# Designing a minibinder against Bacteroidota phosphoribosylpyrophosphate synthetase

Target sequence, possibly a single domain of the enzyme: MSNEYAKNERDNIEKYQAKGYTSNFSVVDGKLVDVEEKTKYTPQQVFVVEEHRYEGMSNPSDMSILYVIKTEDNNKGTALIGYGPTGNLNAAEFFKDIPKENYNN

Starting binder, 79 residues: PPLSRSERDIYFMIVFTIFGKRLKKMLEEGRITEEQEKSFLYLFMYLWEYYVKEGLFYNEKDVKKFLEFIKNLVEELIQ

Predicted complex (target, then binder):
Amino acid sequence: MSNEYAKNERDNIEKYQAKGYTSNFSVVDGKLVDVEEKTKYTPQQVFVVEEHRYEGMSNPSDMSILYVIKTEDNNKGTALIGYGPTGNLNAAEFFKDIPKENYNN
Amino acid sequence: PPLSRSERDIYFMIVFTIFGKRLKKMLEEGRITEEQEKSFLYLFMYLWEYYVKEGLFYNEKDVKKFLEFIKNLVEELIQ
Repeated sequence: MSNEYAKNERDNIEKYQAKGYTSNFSVVDGKLVDVEEKTKYTPQQVFVVEEHRYEGMSNPSDMSILYVIKTEDNNKGTALIGYGPTGNLNAAEFFKDIPKENYNN
Repeated sequence: PPLSRSERDIYFMIVFTIFGKRLKKMLEEGRITEEQEKSFLYLFMYLWEYYVKEGLFYNEKDVKKFLEFIKNLVEELIQ
């Protein structure tokens, strides 16, 4: 089950990479950061195209959400955000601050 | 209308992380066992999904009440 969740995460990442969502994003210091290009974005500059929630079968602390993202400057990619006992509230806060109208565009 | 899926997922991420960190602290303090920690995480998930299924989350206030409810329930169960 957790192995199938890991496979499904990888499959979805690869699916969106094939659609041009190739950038890797993370949340650092209240900004969404393109890990490779180092470009930084505020919540207002971010659009969430899709969301995929993954749950660990044997350990509830292995929960994550895959965000499929497009930015104002048309940078397309994904961010995999973990939550639970080891989660990062700063990442959750960033996604909470994204304008509602920017979700599911 | 109840919170959208996107809104629920954001709030879930926040409150599950808060709750999970509280449980981890209780474990480190010796107030609960590792098995109890896992059980309380499953309890959170089960009750959250019940509230979603019953359409009980309309706003952030409902989510905050849920967090307080389950925190209190855990305290009662370990006494």

The target site has a charged strand (Glu51, Arg53, Glu55), a hydrophobic patch (Met63, Ile65, Ile81, Tyr83) and a helical flank bearing Leu89, Ala92 and Lys96. Loops around its Pro60 and Gly84 complete the surface. The binder's first helix makes most of the contacts, while its second covers the target's Pro60 loop.

All structures and changes in binding described here are computed, not measured. Each variant is compared with its parent, the best design up to that point.

## 1. Asp9→Asn

With Asp9→Asn in helix 1, the binder ends up with far better predicted binding. The aspartate forms a salt bridge with target Arg53 but sits close to the negative Glu51. Asparagine instead hydrogen-bonds to Glu51 and rests against target Ile65, so relieving the repulsion probably outweighs losing the bridge. Asn9 is carried forward.

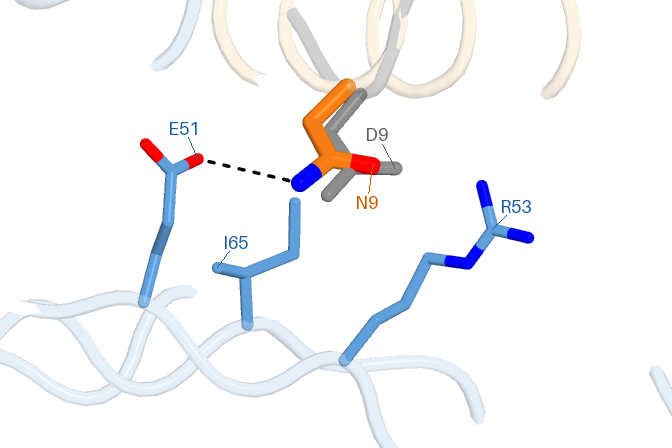
Asp9→Asn, with the old side chain gray, the new one orange, and target Glu51, Arg53 and Ile65 blue. Dashes in these pictures mark polar contacts in a single prediction; the description keeps to bonds found in a majority of the models.

## 2. Phe12→Arg

With Phe12→Arg in helix 1, the modelled association seems to deteriorate sharply. The parent's ring lies against target Arg53, Met63 and Tyr83. The variant cannot be placed reliably, so I can only suggest that a positive charge beside Arg53 is a poor exchange for that packing in this background. Phe12 stays.

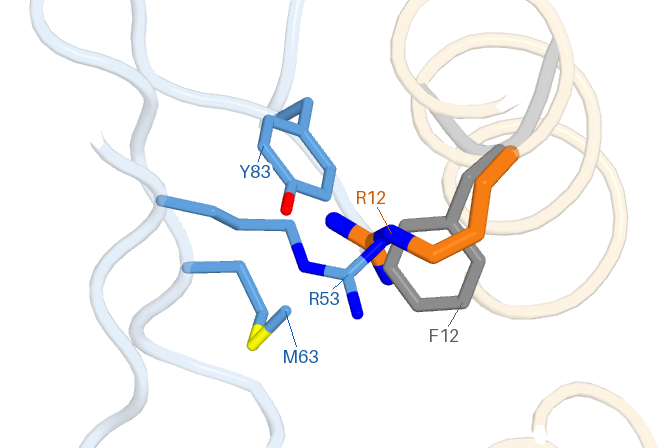
Phe12→Arg overlaid on the parent's pose, with target Arg53, Met63 and Tyr83.

## 3. Ile10→Val

For predicted binding, Ile10→Val in helix 1 is beneficial. Both side chains touch target Lys96, but valine meets target Phe95 where isoleucine meets Tyr103. The smaller branched residue may sit more comfortably against the helical flank. This variant becomes the parent.

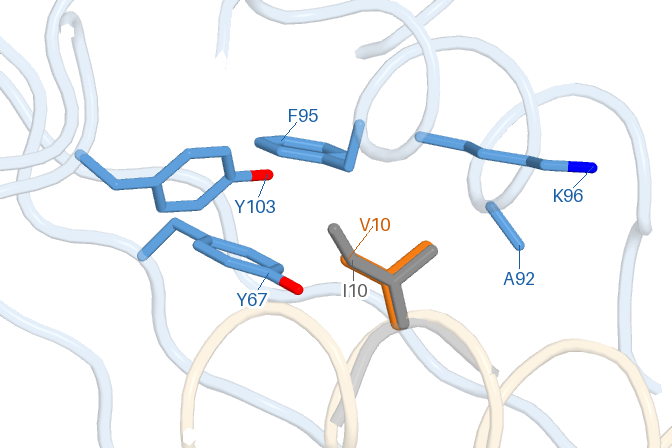
Ile10→Val among target Phe95, Lys96 and Tyr103.

## 4. Ile14→Val, Phe16→Leu and Gly20→Tyr

Three substitutions in helix 1, Ile14→Val, Phe16→Leu and Gly20→Tyr, greatly weaken computed binding. In the parent, Ile14 contacts target Leu89, Ala92 and Lys96, Phe16 covers target Met63, Tyr83 and Gly84, and Gly20 just grazes target Pro85. The variant has no dependable placement. Reduced hydrophobic packing or crowding by the tyrosine could be responsible, but their effects cannot be separated. None is kept.

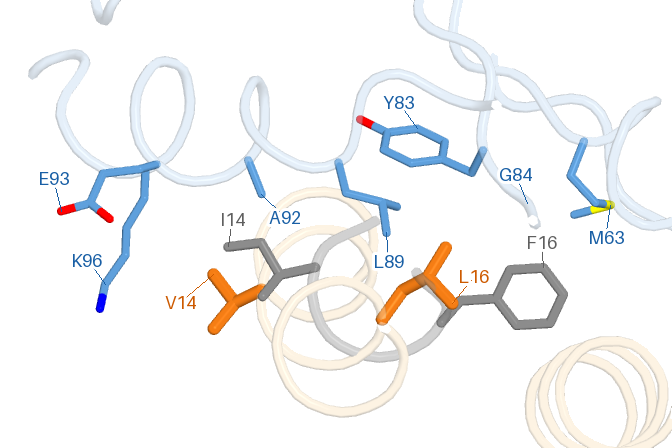
Phe16→Leu and Ile14→Val, with target Met63, Tyr83, Leu89, Ala92 and Lys96.

## 5. Arg5→Glu

As for Arg5→Glu, early in helix 1, the binder is predicted to bind worse. Arginine donates a hydrogen bond to the backbone of target Glu51, whereas glutamate finds no lasting partner. It cannot donate that bond and may also be repelled by the acidic side chain. Arg5 stays.

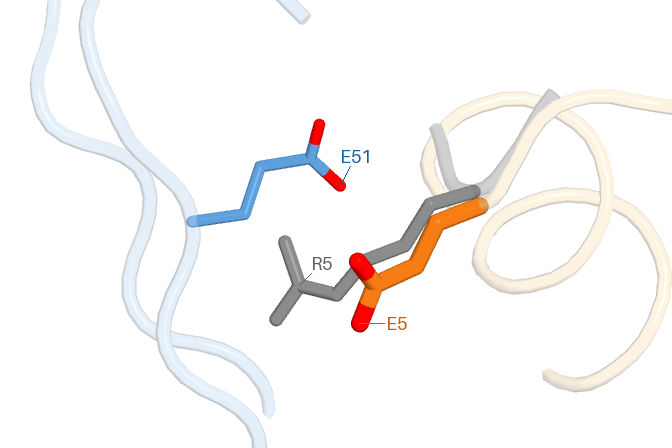
Arg5→Glu beside target Glu51.

## 6. Phe12→Trp and Met45→Arg

With Phe12→Trp in helix 1 and Met45→Arg in helix 2, the modelled association seems to improve. Tryptophan preserves the packing against target Arg53, Met63 and Tyr83 and adds a hydrogen bond to Tyr83. Arg45 gives up target Pro60, retains Met63 and forms a salt bridge with target Glu55.

Nearby, binder Phe16 and Leu41 pick up target Ser61, while Ile14 loses target Lys96 and Leu41 loses target Pro85. Either new polar interaction could explain the gain, and both substitutions go forward.

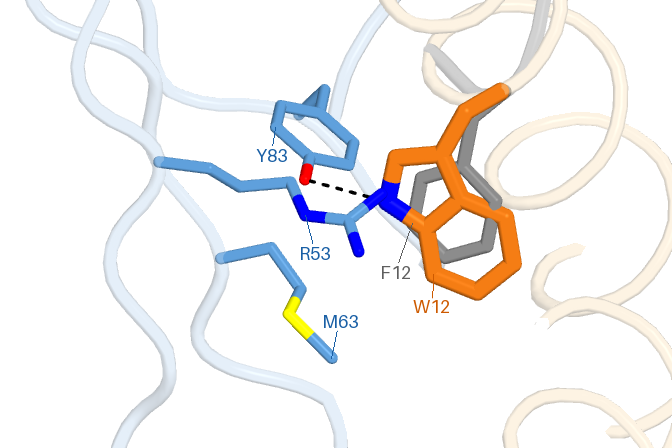
Phe12→Trp with target Arg53, Met63 and Tyr83.

## 7. Thr17→Tyr

For predicted binding, Thr17→Tyr in helix 1 is very harmful. Threonine hydrogen-bonds to the backbone of target Gly84. Tyrosine lies against target Gly87 and Leu89 without that bond, and binder Lys21 loses its own bond to the Gly87 backbone. A new bond from binder Lys38 to the target's Ser58 backbone apparently cannot compensate. The Gly84 loop seems to need a hydroxyl held close to the helix, and Thr17 stays.

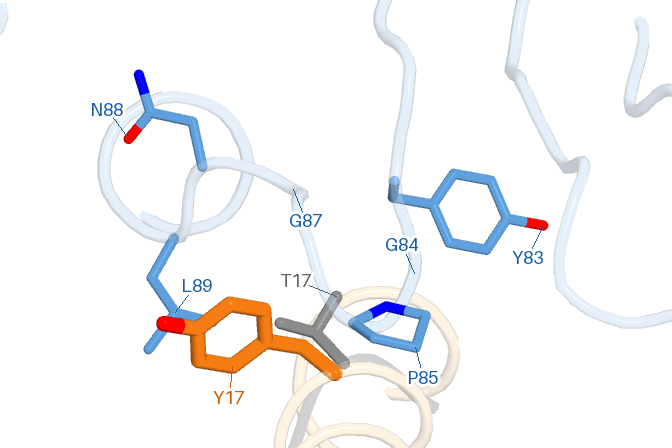
Thr17→Tyr beside target Gly84, Pro85, Gly87 and Leu89.

## 8. Lys38→Ile

A hydrophobic substitution in helix 2, Lys38→Ile, greatly weakens predicted binding. Lysine rests on target Pro60, but isoleucine contacts target Asn3 and Lys7, outside the parent's site, and binder Leu41 loses target Ser61. This suggests an altered pose, though the contacts do not say why. The parent is retained.

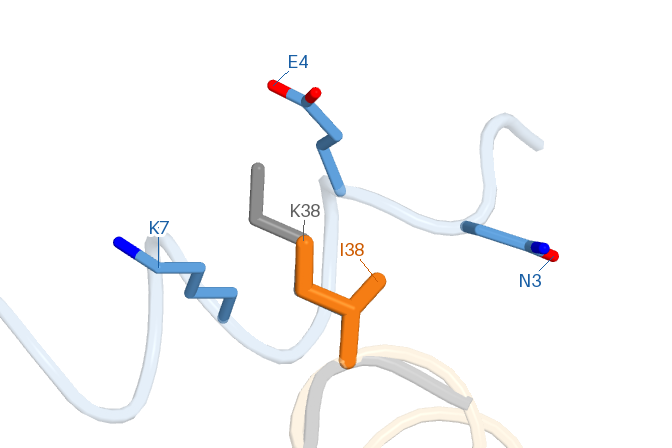
Lys38→Ile, with the parent overlaid on the variant's pose, near target Asn3, Glu4 and Lys7.

## 9. Ser6→Tyr

As for Ser6→Tyr in helix 1, the binder ends up with poorer computed binding. Serine hydrogen-bonds to target Glu51 and touches Tyr103. Tyrosine spreads over target Glu51, Tyr103 and Asn104 but loses the bond, which seems to be worth more than the extra packing. Ser6 stays.

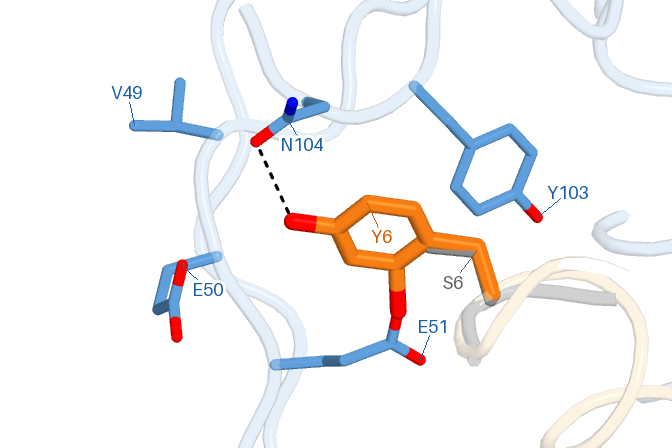
Ser6→Tyr with target Glu51, Tyr103 and Asn104.

## 10. Tyr42→Phe

With Tyr42→Phe in helix 2, the modelled association seems to hold. Either ring sits against target Pro60, while binder Leu41 trades target Ser61 for Pro85. The hydroxyl looks dispensable, but without a clear gain the parent keeps Tyr42.

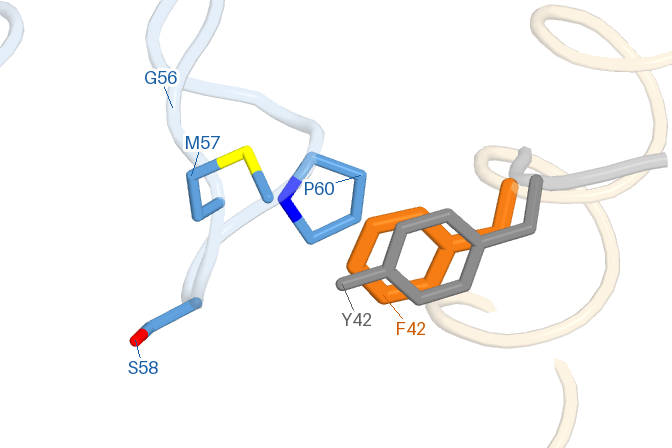
Tyr42→Phe beside target Met57, Ser58 and Pro60.

## 11. Trp12→Arg, Glu49→Asp and Ile70→Val

For predicted binding, combining Trp12→Arg, Glu49→Asp and Ile70→Val, one in each helix, is beneficial. Arg12 loses target Met63 but keeps the packing against Arg53 and Tyr83 and the hydrogen bond to Tyr83. It also bridges to target Glu55, despite the nearby positive charge of Arg53.

Shortening binder Glu49 removes its salt bridge with target Arg53, and neither residue at binder position 70 steadily touches the target. Elsewhere, binder Thr17, Leu41 and Arg45 gain some packing while Ile14 and Phe16 lose some. This comparison cannot divide the credit, and all three substitutions are carried forward.

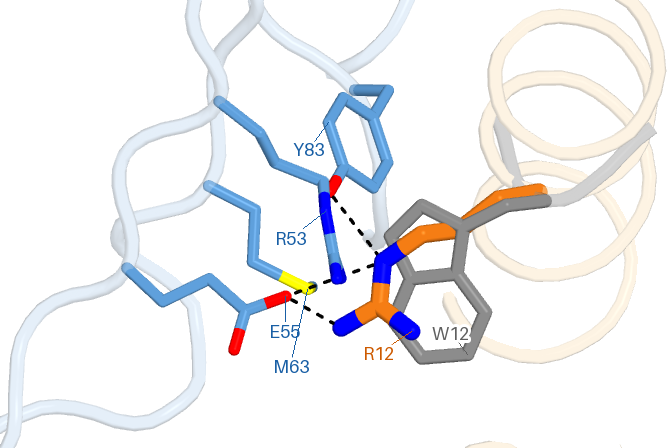
Trp12→Arg with target Arg53, Glu55, Met63 and Tyr83.

## 12. Arg12→Phe

A return to the starting residue, Arg12→Phe, weakens computed binding. Phenylalanine recovers target Met63 but forfeits the salt bridge to Glu55 and the hydrogen bond to Tyr83, so Arg12 stays.

This reverses the preference in variant 2. Binder positions 10, 45, 49 and 70 have changed since then, and I suspect that 45 and 49, which face the same charged strand, help determine whether arginine fits.

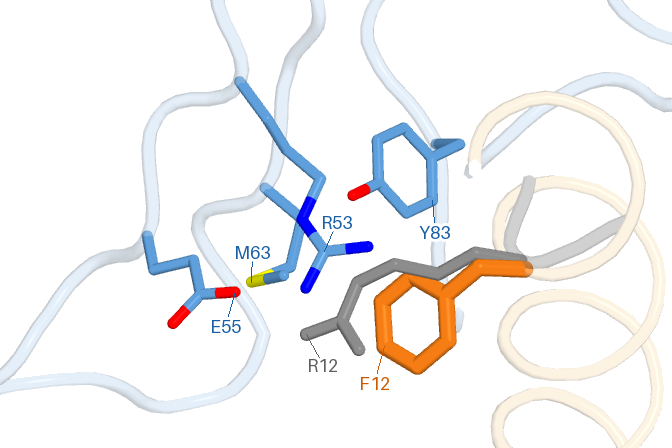
Arg12→Phe among target Arg53, Glu55, Met63 and Tyr83.

## 13. Tyr11→Glu

As for Tyr11→Glu in helix 1, the binder is expected to bind about as well as before. Packing against target Lys96 gives way to a salt bridge with it. Lysine offers both an aliphatic stem and a charged tip, and the two interactions appear comparable here. Tyr11 is retained.

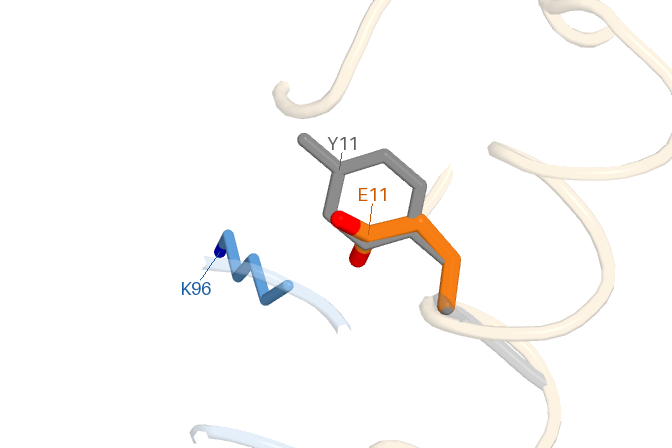
Tyr11→Glu beside target Lys96.

## 14. Thr17→Trp

With Thr17→Trp, the modelled association seems to deteriorate severely. Tryptophan touches only target Leu89, and the bonds from binder positions 17 and 21 to the target's Gly84 and Gly87 backbone disappear, as they do with tyrosine. Binder Phe16 gains packing, but Met13 loses target Ile81 and Ile18 loses target Leu89. A large ring probably pushes the helix off this loop. Thr17 stays.

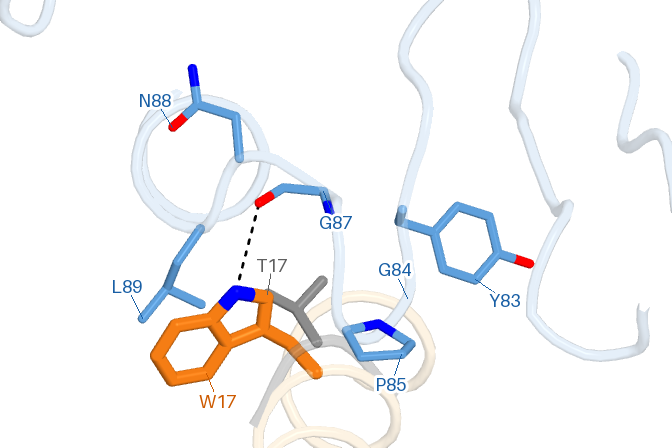
Thr17→Trp with target Gly84, Pro85, Gly87 and Leu89.

## 15. Lys24→Glu

For predicted binding, Lys24→Glu in helix 1 is strongly detrimental. Lysine only brushes target Pro85 and Thr86, and glutamate rests against Pro85, so the contacts do not explain the loss. The charge reversal might act through longer-range electrostatics or the binder's own fold. Lys24 is kept.

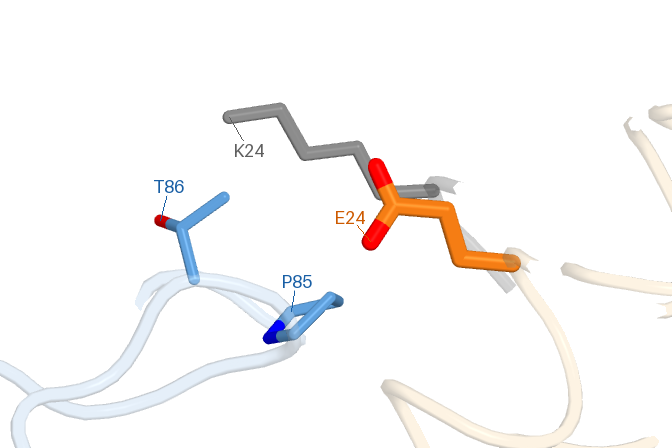
Lys24→Glu near target Pro85 and Thr86.

## 16. Tyr42→Trp

A larger ring in helix 2, from Tyr42→Trp, leaves predicted binding essentially as it is. In this parent, tyrosine touches target Pro60 and hydrogen-bonds to the backbone of Met57 and Ser58. Tryptophan replaces those bonds with broader packing across target Met57, Asn59 and Pro60, apparently an even exchange. The parent stands.

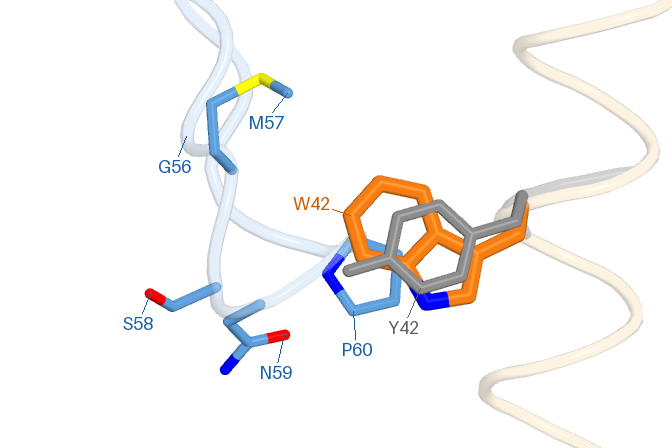
Tyr42→Trp beside target Met57, Ser58, Asn59 and Pro60.

## What this target wants

The best design is variant 11, predicted to bind far better than the start, with a confidently modelled interface. Its net substitutions are Asp9→Asn, Ile10→Val, Phe12→Arg, Met45→Arg, Glu49→Asp and Ile70→Val.

Final binder: PPLSRSERNVYRMIVFTIFGKRLKKMLEEGRITEEQEKSFLYLFRYLWDYYVKEGLFYNEKDVKKFLEFVKNLVEELIQ

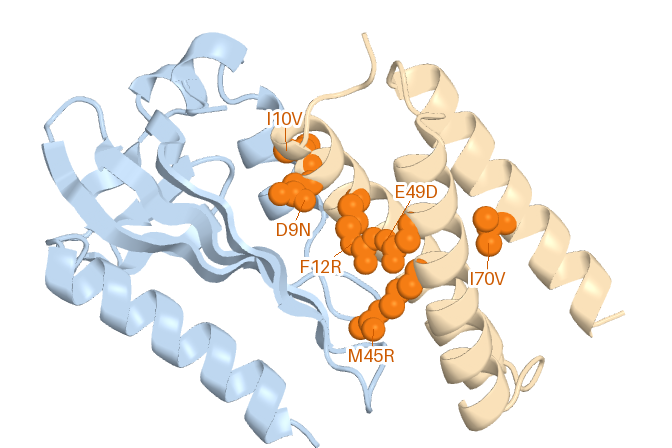
The final complex, with the target pale blue, the binder pale orange and side chains that differ from the start as orange spheres.

Around target Glu51, the predictions favor hydrogen-bond donors: binder Arg5, a small Ser6 and a neutral Asn9. Near target Glu55 they favor binder Arg12, though only in the later background, which includes Arg45 and Asp49. Arg45, never tested alone, ends up bonding to the backbone of target Gly56, Pro60 and Asp62.

The modelled hydrophobic center rests on binder Met13 and Phe16 against target Tyr83 and its neighbors, with valine preferred to isoleucine at binder position 10. Binder Thr17 and Lys21 hold the backbone of the target's Gly84 loop. There is latitude at binder position 42, where all three aromatics fare alike, and at 11, which accepts tyrosine or glutamate.

On the binder, the predictions argue against acidic residues at 5, 9 and 24, bulky rings at 6 and especially 17, isoleucine at 38, and trimming 14 and 16 while enlarging 20.